Reshaping a minibinder against a Leptospirillum thioredoxin family protein

An isoleucine on a target helix lay at the heart of this site, a greasy spot with a proline one turn away and polar side chains around the rim. The target was a thioredoxin family protein from Leptospirillum, and the binder had 85 residues. All structures and outcomes here are model predictions, and none has been tested by experiment.

Target sequence: MTGVRKFWPYLAGGALFLGVLSYLILTYRFAPVKVGMTAPDFSLKTVDGSPVHLSDYRGKVVMLNFWATWCKPCKQEMPSMEIMYEGMKQKVGDKFALIAVNENNMFYASKVAPFLKSHNIHFLIPLDPFSKLDHLYKITGVPETFIIDQNGVVAQHVIGPRNWIVRQNLEEVLSLLDKGPKTPKDYLAIKAKEADSGY

Starting binder: MELNEKGLEEGLKYFGGNKEMEEFARRLFKKAKRAKKRRKEGKEAHLLLSEKELKIFRKLAKDASEEQVINLMEFIYQLMQRVKE

Folding the sequences together gives this model.
């Protein structure tokens, strides 16, 4: 005790510094992906083994969705996602991409291909059987969707299912396609208005 | 919109006289009525477009204006909601 008393100011300062440093590291490394942030890049593969890298989609508006075959609300929104995908493909072509990351773990990954066929799904389905993106994006549950602008910046973040063929639910996507990318401040202002609308 | 002939005719007005869209909308309307009947019978049913119907939708979307495509998507949304009710 006497030796510790002599160095107490340095021990207290060191503990505070380590505590602050640990807090900063944890909050920075494990913070959820938020509106206005650059979406983290990733590398995944589809059922057919084709590679998918988010960085290949710069210049496009990207709808990044997270789902699983066991997720009932995911299944409820997917028919509207397919219709919206088909419409976007015909009207804006390569300016829009829909990437629906499957979060089935490796024990249930074999259920994905039959599900896509039985539900007539034609958009891109990379597999995440080891939950790499769940950890990277800090997904709180499925379904979860990020709208990512042409510069890779998160424009909108949606928790829970939506009907994606309703004009109101497509406003941000359509605005980005028509007017191009916005600033993080613009996206945050839009997010604040949406929170007031009860979504 | 109601799942009856009056509701259908009101919805069709938004396709600008596009006969191919009207015919497709009528097909989906019949499909929605069948799905609604199945739900009333206690069966699990929802409006899901078949591969044939998605192919028709792609063709219509390619040739139509953006406004017509949006109106067709709104029509499909209304059908989905009525099936759930």
């Amino acid at each position: 005790m006497t030796g510790v008393r002599k160095f107490w100011p340095y021990l207290a300062g060191g503990a505070l510094f380590l505590g602050v440093l640990s807090y900063l590291i944890l909050t920075y490394r494990f913070a959820p992906v938020k509106v206005g942030m650059t979406a983290p890049d990733f590398s995944l593969k589809t059922v057919d083994g084709s590679p998918v890298h988010l960085s290949d989609y710069r210049g496009k508006v990207v709808m990044l969705n997270f789902w699983a075959t066991w997720c009932k609300p995911c299944k409820q929104e997917m028919p509207s996602m397919e219709i919206m995908y088909e419409g976007m493909k015909q009207k804006v072509g390569d300016k829009f991409a829909l990437i629906a990351v499957n979060e089935n773990n490796m024990f249930y990954a074999s259920k994905v291909a039959p599900f896509l066929k039985s539900h007539n799904i034609h958009f891109l389905i990379p597999l995440d059987p080891f939950s790499k993106l769940d950890h990277l994006y800090k997904i709180t549950g499925v379904p979860e969707t990020f709208i990512i602008d042409q510069n890779g910046v998160v424009a909108q973040h949606v928790i829970g299912p939506r009907n994606w063929i309703v004009r109101q639910n497509l406003e941000e996507v359509l605005s980005l396609l028509d007017k191009g990318p916005k600033t993080p401040k613009d996206y945050l202002a839009i997010k604040a208005k949406e929170a007031d609308s009860g979504y | 919109m109601e799942l009856n002939e009056k509701g259908l005719e009101e919805g069709l007005k938004y396709f600008g006289g596009n006969k191919e869209m009207e015919e497709f909308a009528r097909r989906l309307f019949k499909k929605a009525k069948r799905a609604k009947k199945r739900r009333k019978e206690g069966k699990e049913a929802h409006l899901l477009l078949s591969e044939k119907e998605l192919k028709i939708f792609r063709k219509l979307a390619k040739d139509a204006s953006e406004e017509q495509v949006i109106n067709l998507m709104e029509f499909i949304y209304q059908l989905m909601q009525r099936v759930k009710e």

That isoleucine was the target's Ile83. The binder met it with Leu49 from a loop, Phe57 from helix 3, and Met73 and Ile76 from helix 4, which also covered the target's Ile165. Each mutant was built on, and compared with, the best design so far, called the working design.

1. With p.Lys62Trp + p.Met73Ile, the binder was predicted to bind far more loosely, and the mutant was dropped. No reliable pose emerged. Binder Met73 had rested against the target's Ile83 and Ile165, while Lys62 only grazed Gln90 and Lys91. A shorter, branched isoleucine may have fitted the hydrophobic center poorly, but the new tryptophan could also have been responsible.

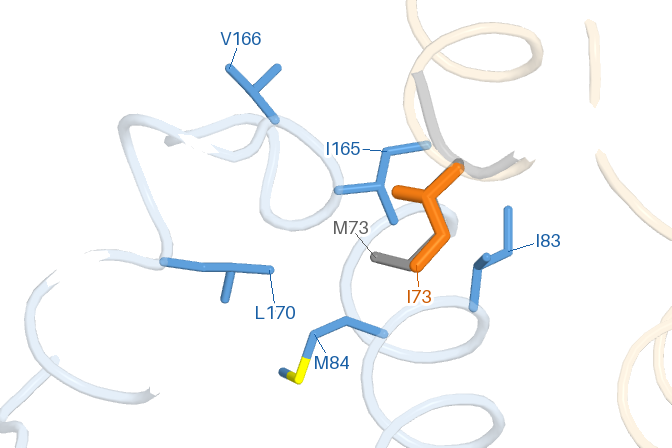
The p.Met73Ile change, overlaid on the earlier pose near Ile83 and Ile165, with the old side chain gray, the new one orange and target residues blue. These views use one predicted model apiece and draw its polar contacts as dashes; only those that persist from model to model count as bonds in the text.

2. For p.His46Gln + p.Lys84Leu, predicted binding improved, and this became the working design. Neither binder position had made a steady contact. Gln46 now brushed the target's Lys75, Gln76 and Pro79, while Leu84 made no lasting contact. Elsewhere, binder Leu48 gained the target's His119 and binder Met80 gained Pro79. The loop may have settled more closely, though neither change could be credited alone.

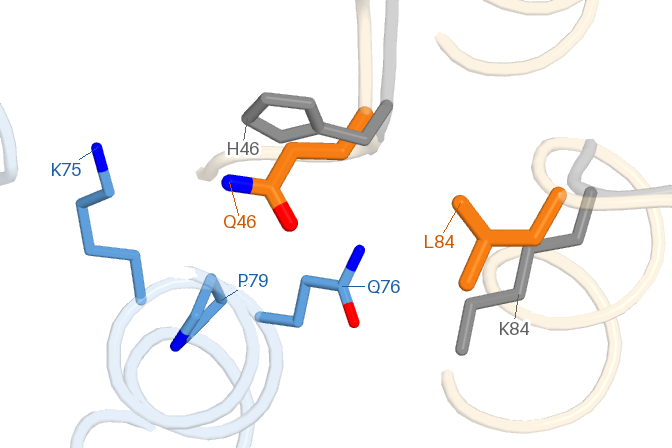
The p.His46Gln + p.Lys84Leu changes with target Lys75, Gln76 and Pro79.

3. Carrying p.Glu51Lys, the binder formed a much weaker predicted interaction, and the change was rejected. Binder Glu51 had lain against the target's Asn120 and hydrogen-bonded to His122; with lysine, the model could not place the binder with confidence. Lysine cannot accept a hydrogen bond as glutamate does, and its positive charge may have been unwelcome near the target's Lys117.

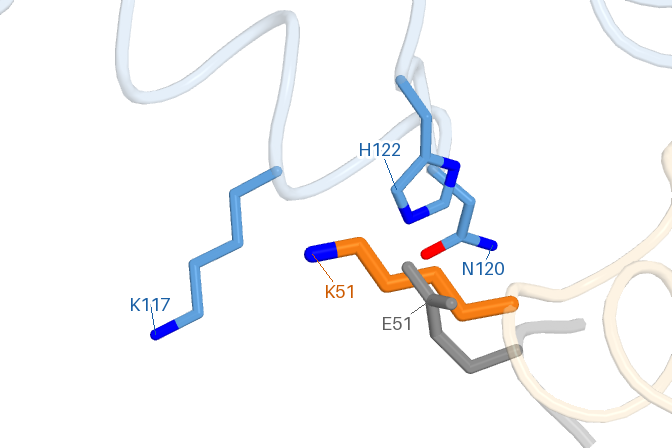
The p.Glu51Lys change, overlaid on the earlier pose near target Lys117, Asn120 and His122.

4. The p.Met73His + p.Ile76Ser mutant was predicted to bind far more loosely and was discarded. It had no dependable pose. Binder Met73 had covered the target's Ile83 and Ile165, and Ile76 had also touched Ile165. Making both polar probably left those isoleucines without a suitable partner, although the two effects could not be separated.

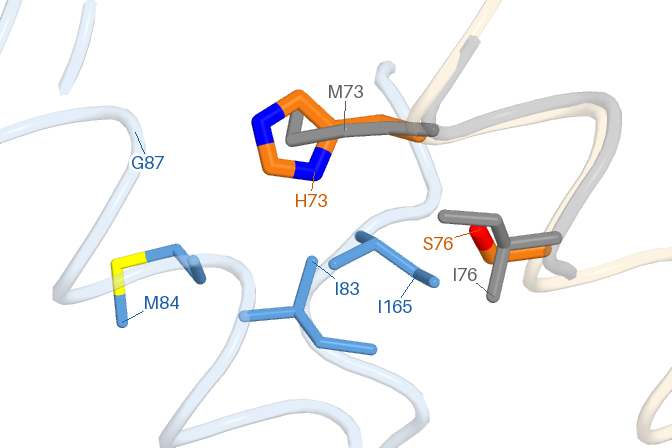
The p.Met73His + p.Ile76Ser changes, overlaid on the earlier pose near target Ile83 and Ile165.

5. For p.Tyr14Lys + p.Met80Gln, computed binding improved, and both changes were kept. Binder position 14, in helix 1, had no steady target contact in either form. Met80 had pressed against the target's Pro79, Ser80 and Ile165, whereas Gln80 only skimmed Pro79, Ser80 and Ile83. Binder Arg58 and Val69 picked up the target's Gln90 and Lys91, respectively, but the contacts did not clearly explain the gain.

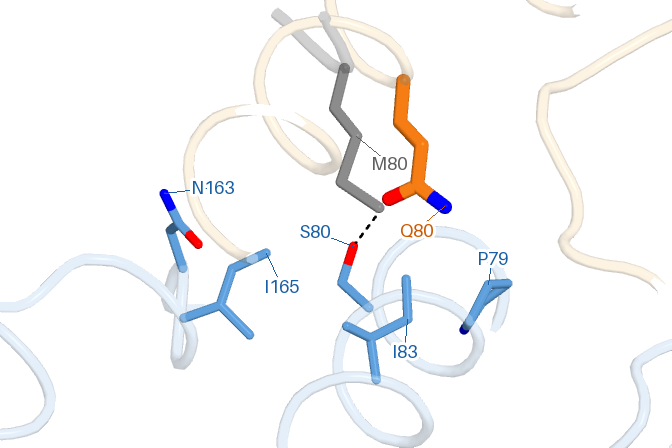
The p.Met80Gln change with target Pro79, Ser80, Ile83 and Ile165.

6. Carrying p.Glu74Asp + p.Gln81Glu, the binder formed a stronger predicted interaction and became the working design. Both changes lay in helix 4, where residue 74 still only grazed the target's Ile165 and residue 81 still lacked a steady partner. Binder Gln46 settled onto the target's Pro79, while Val69 let go of Lys91. These small shifts left the improvement unexplained.

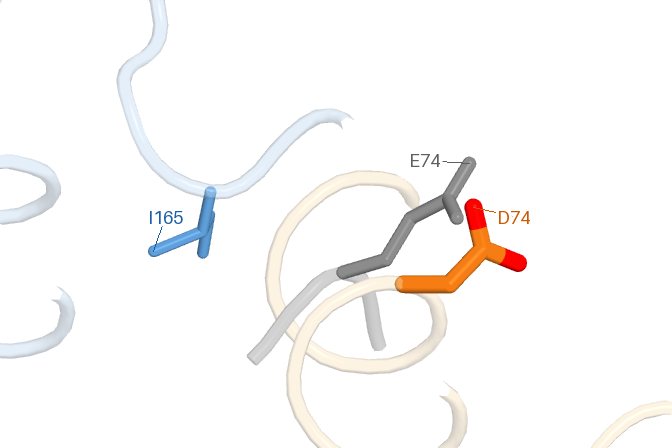
The p.Glu74Asp change beside target Ile165.

7. With p.Leu49Lys + p.Ala64Gly, the binder was expected to bind far more loosely, so neither change stayed. Both loop positions kept their backbone hydrogen bonds, to the target's Asn120 and Lys91 respectively. Lys49, however, lost leucine's contact with the target's Ile83, and neighboring Leu48 left Pro79 and His119. A charge beside the hydrophobic patch was the likelier cause, though glycine could also have loosened its own loop.

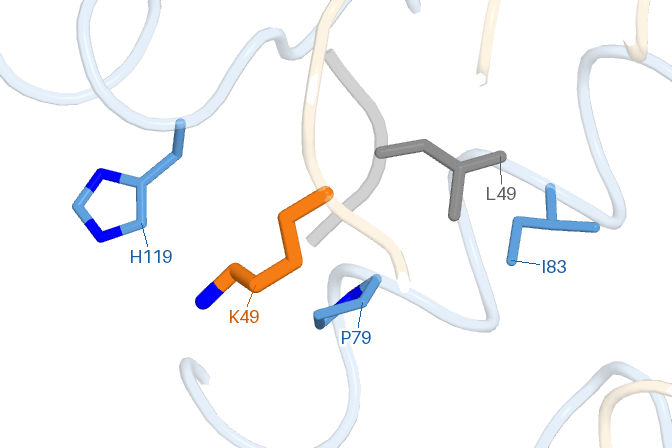
The p.Leu49Lys change with target Pro79, Ile83 and His119.

8. For p.Leu54Tyr, predicted binding deteriorated sharply, and leucine was retained. Binder Leu54, in helix 3, had nestled against the target's Glu82, whereas the tyrosine mutant found no convincing pose. The long, rigid ring was probably too much for the space between the helices.

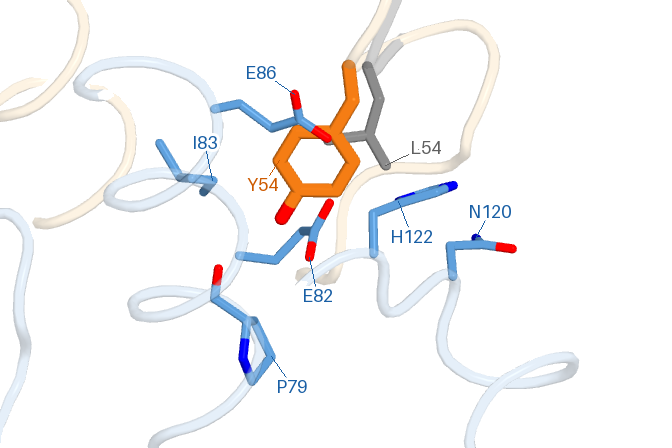
The p.Leu54Tyr change, overlaid on the earlier pose near target Glu82, Ile83 and Glu86.

9. Carrying p.Leu49Phe, the binder roughly matched the working design in predicted binding, and the change was not adopted. Phe49 preserved the contact with the target's Ile83 and the backbone bond to Asn120. It also reached Pro79, but binder Leu48 lost that same proline, so the ring seemed merely to take over its neighbor's job.

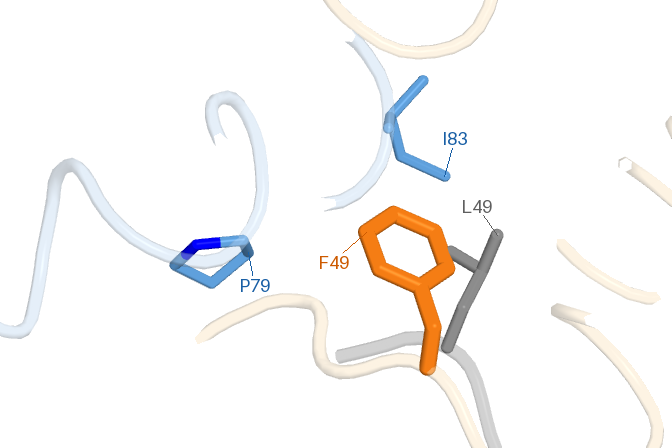
The p.Leu49Phe change with target Pro79 and Ile83.

10. The p.Tyr77Gly mutant was predicted to bind more tightly and became the working design. Binder Tyr77 had spread across the target's Asn163, Ile165 and Val166; glycine instead offered a backbone hydrogen bond to Asn163. Along helix 4, Ile70 moved from the target's Arg167 to Leu174, Asn71 hydrogen-bonded to Arg167, and Val69 regained Lys91. Glycine usually costs helix stability, but removing the ring apparently let this helix sit closer to the target loop.

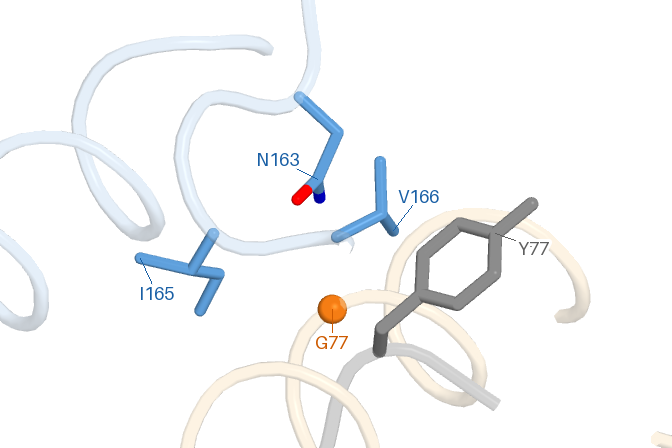
The p.Tyr77Gly change with target Asn163, Ile165 and Val166.

11. For p.Ala61Trp, computed binding deteriorated badly, and alanine stayed. Binder Ala61 had touched the target's Gln90 and made a backbone hydrogen bond to Lys91. Tryptophan contacted Gly87, Gln90 and Lys91 but gave up that bond. Binder Phe57 also lost the target's Gly87, Met73 lost Ile83, and Glu67 lost its salt bridge to Arg167, suggesting that the ring wedged the surfaces apart.

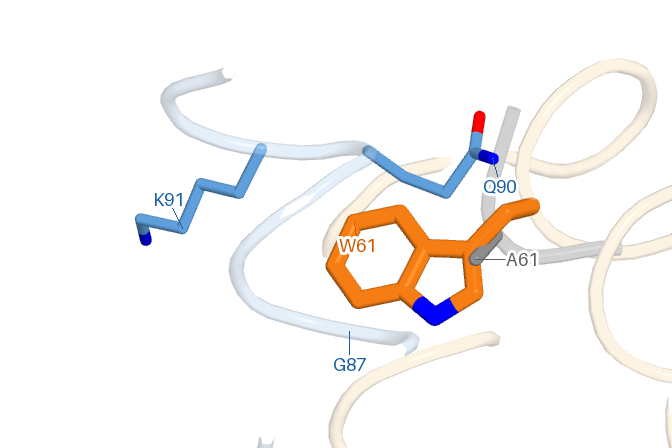
The p.Ala61Trp change with target Gly87, Gln90 and Lys91.

12. Carrying p.Gln80Met + p.Glu81Gln, the binder had about the same predicted affinity, and the working design stood. By now binder Gln80 lay against the target's Pro79 and Ser80 and hydrogen-bonded to Asn163, which Glu81 also touched. Methionine traded that bond for contact with Ile165, while Gln81 only brushed Asn163 and Val166. Polar and hydrophobic contacts may have been nearly interchangeable at this edge.

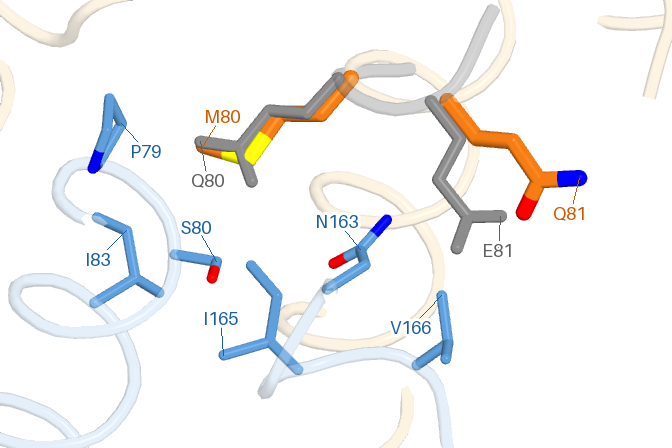
The p.Gln80Met + p.Glu81Gln changes with target Pro79, Ser80, Asn163 and Ile165.

13. With p.Gly77Tyr + p.Glu81Val, the binder was predicted to bind more loosely, and the pair was set aside. Tyrosine recovered its old contacts with the target's Asn163, Ile165 and Val166 at the expense of the backbone bond, and Val81 lost touch with Asn163. Farther off, binder Glu44 lost its salt bridge to the target's Lys72, and Gln46 released Lys75 and Pro79. This agreed with mutant 10, though valine may have contributed.

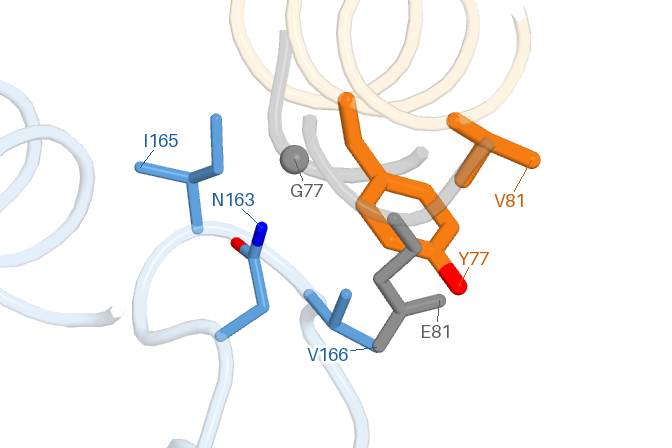
The p.Gly77Tyr + p.Glu81Val changes with target Asn163, Ile165 and Val166.

14. For p.Leu49Phe, now on the Gly77 background, predicted binding was essentially unchanged, and leucine remained. The ring again added the target's Pro79 while holding Ile83 and Asn120. Binder Leu48 lost Pro79 and His119, and Met73 lost Ile83, which plausibly canceled any benefit.

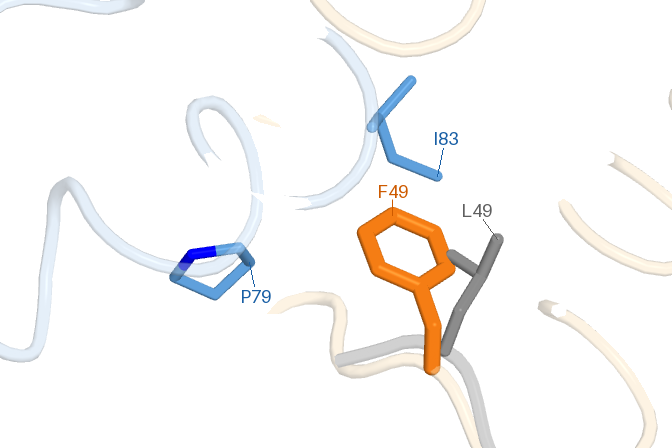
The p.Leu49Phe change beside target Pro79 and Ile83.

15. Carrying p.Leu54Val + p.Ile70Arg, the binder formed a far weaker predicted interaction and was discarded. It docked differently, with Val54 against the target's Pro79 and Ile83 instead of Glu82. Binder Ile70 had contacted the target's Leu174, but arginine found no stable partner. Either shortening the leucine or putting a charge in place of the isoleucine could have upset the pose.

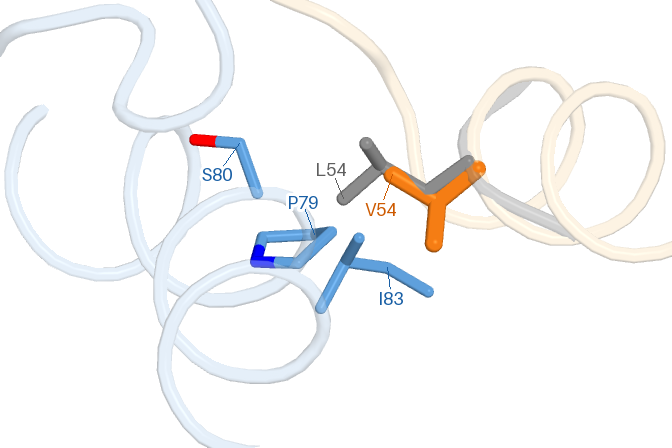
The p.Leu54Val change near target Pro79, Ser80 and Ile83, with the old binder overlaid on the new pose.

16. The p.Leu49Trp + p.Glu51Gln mutant was predicted to bind about as well as the working design and was not carried forward. Trp49 kept leucine's contacts, reached the target's Pro79 and Glu82, and hydrogen-bonded to the Pro79 backbone, while binder Gln46 and Leu48 lost that proline. Gln51 retained the bond to the target's His122 and added one to Asn120. Set beside mutant 3, this suggested that hydrogen bonding mattered more at position 51 than negative charge.

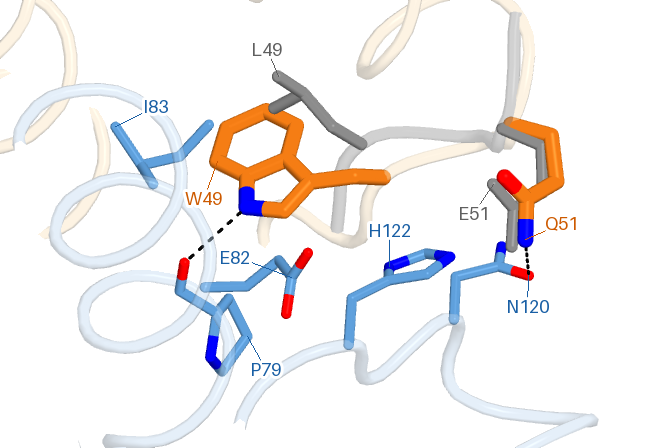
The p.Leu49Trp + p.Glu51Gln changes with target Pro79, Ile83, Asn120 and His122.

17. For p.Met73Phe, computed binding held about level, and methionine was kept. Binder Met73 had contacted the target's Ile83, Ile165 and Leu170; phenylalanine retained these and added Met84 and Gly87. The hydrophobic center evidently had room for a ring, but the extra contact brought no clear predicted gain.

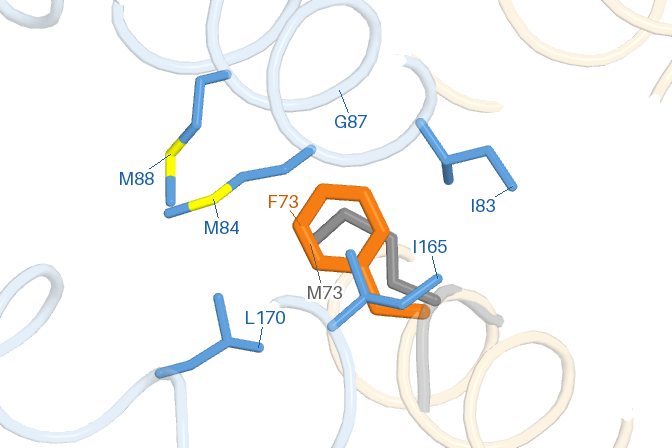
The p.Met73Phe change with target Ile83, Met84, Gly87, Ile165 and Leu170.

18. Carrying p.Gly77Thr + p.Glu81Met, the binder formed a much weaker predicted interaction, and both changes were rejected. Thr77 touched the target's Val166, but neither new residue held Asn163. Binder Asp74 lost its hydrogen bonds to the backbones of the target's Ile165 and Arg167, and Ile70 slipped from Leu174 back to Arg167. Branching close to the backbone may have propped helix 4 away, although Met81 could share the blame.

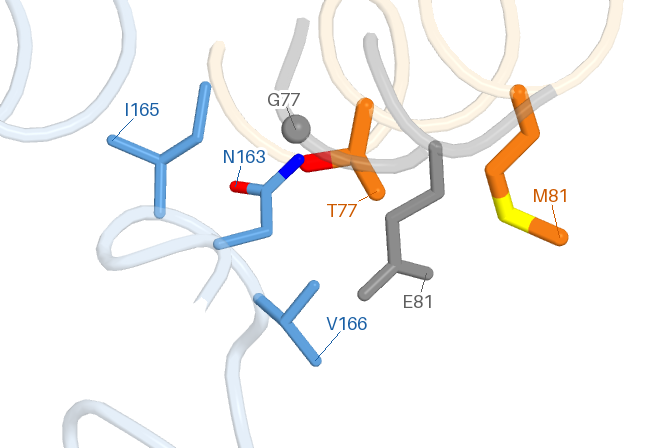
The p.Gly77Thr + p.Glu81Met changes with target Asn163, Ile165 and Val166.

The best design overall was mutant 10, carrying p.Tyr14Lys + p.His46Gln + p.Glu74Asp + p.Tyr77Gly + p.Met80Gln + p.Gln81Glu + p.Lys84Leu. It was predicted to bind far better than the starting binder, with a confidently modeled interface.

Final binder: MELNEKGLEEGLKKFGGNKEMEEFARRLFKKAKRAKKRRKEGKEAQLLLSEKELKIFRKLAKDASEEQVINLMDFIGQLQERVLE

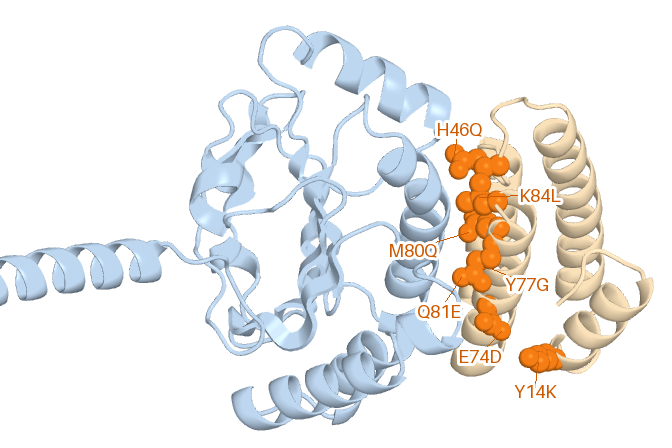
The final complex, with the target pale blue, the binder pale orange and side chains that differ from the start as orange spheres.

The predictions favored hydrophobic cover for the target's Ile83 and Ile165, supplied by binder Leu49, Phe57, Met73 and Ile76, with Ile70 reaching Leu174. Aromatic rings were tolerated at binder positions 49 and 73 without clear benefit. Elsewhere they favored restraint: leucine at 54 against the target's Glu82, alanine at 61 beside Gln90 and Lys91, and glycine at 77 against the Asn163 loop.

Around the rim, the model preferred glutamate, or apparently glutamine, at binder position 51 for the target's His122, and accepted glutamine or methionine at 80. The best design also paired binder Glu44, Arg58 and Glu67 with the target's Lys72, Glu86 and Arg167, and hydrogen-bonded Asp74 to the target backbone, though none of these was tested alone. The clearest things to avoid were lysine at 51 and bulky rings at 54, 61 and 77. On the evidence of paired changes, the predictions also disfavored polar or charged residues at 49, 70, 73 and 76, and short branched ones at 54, 73 and 77.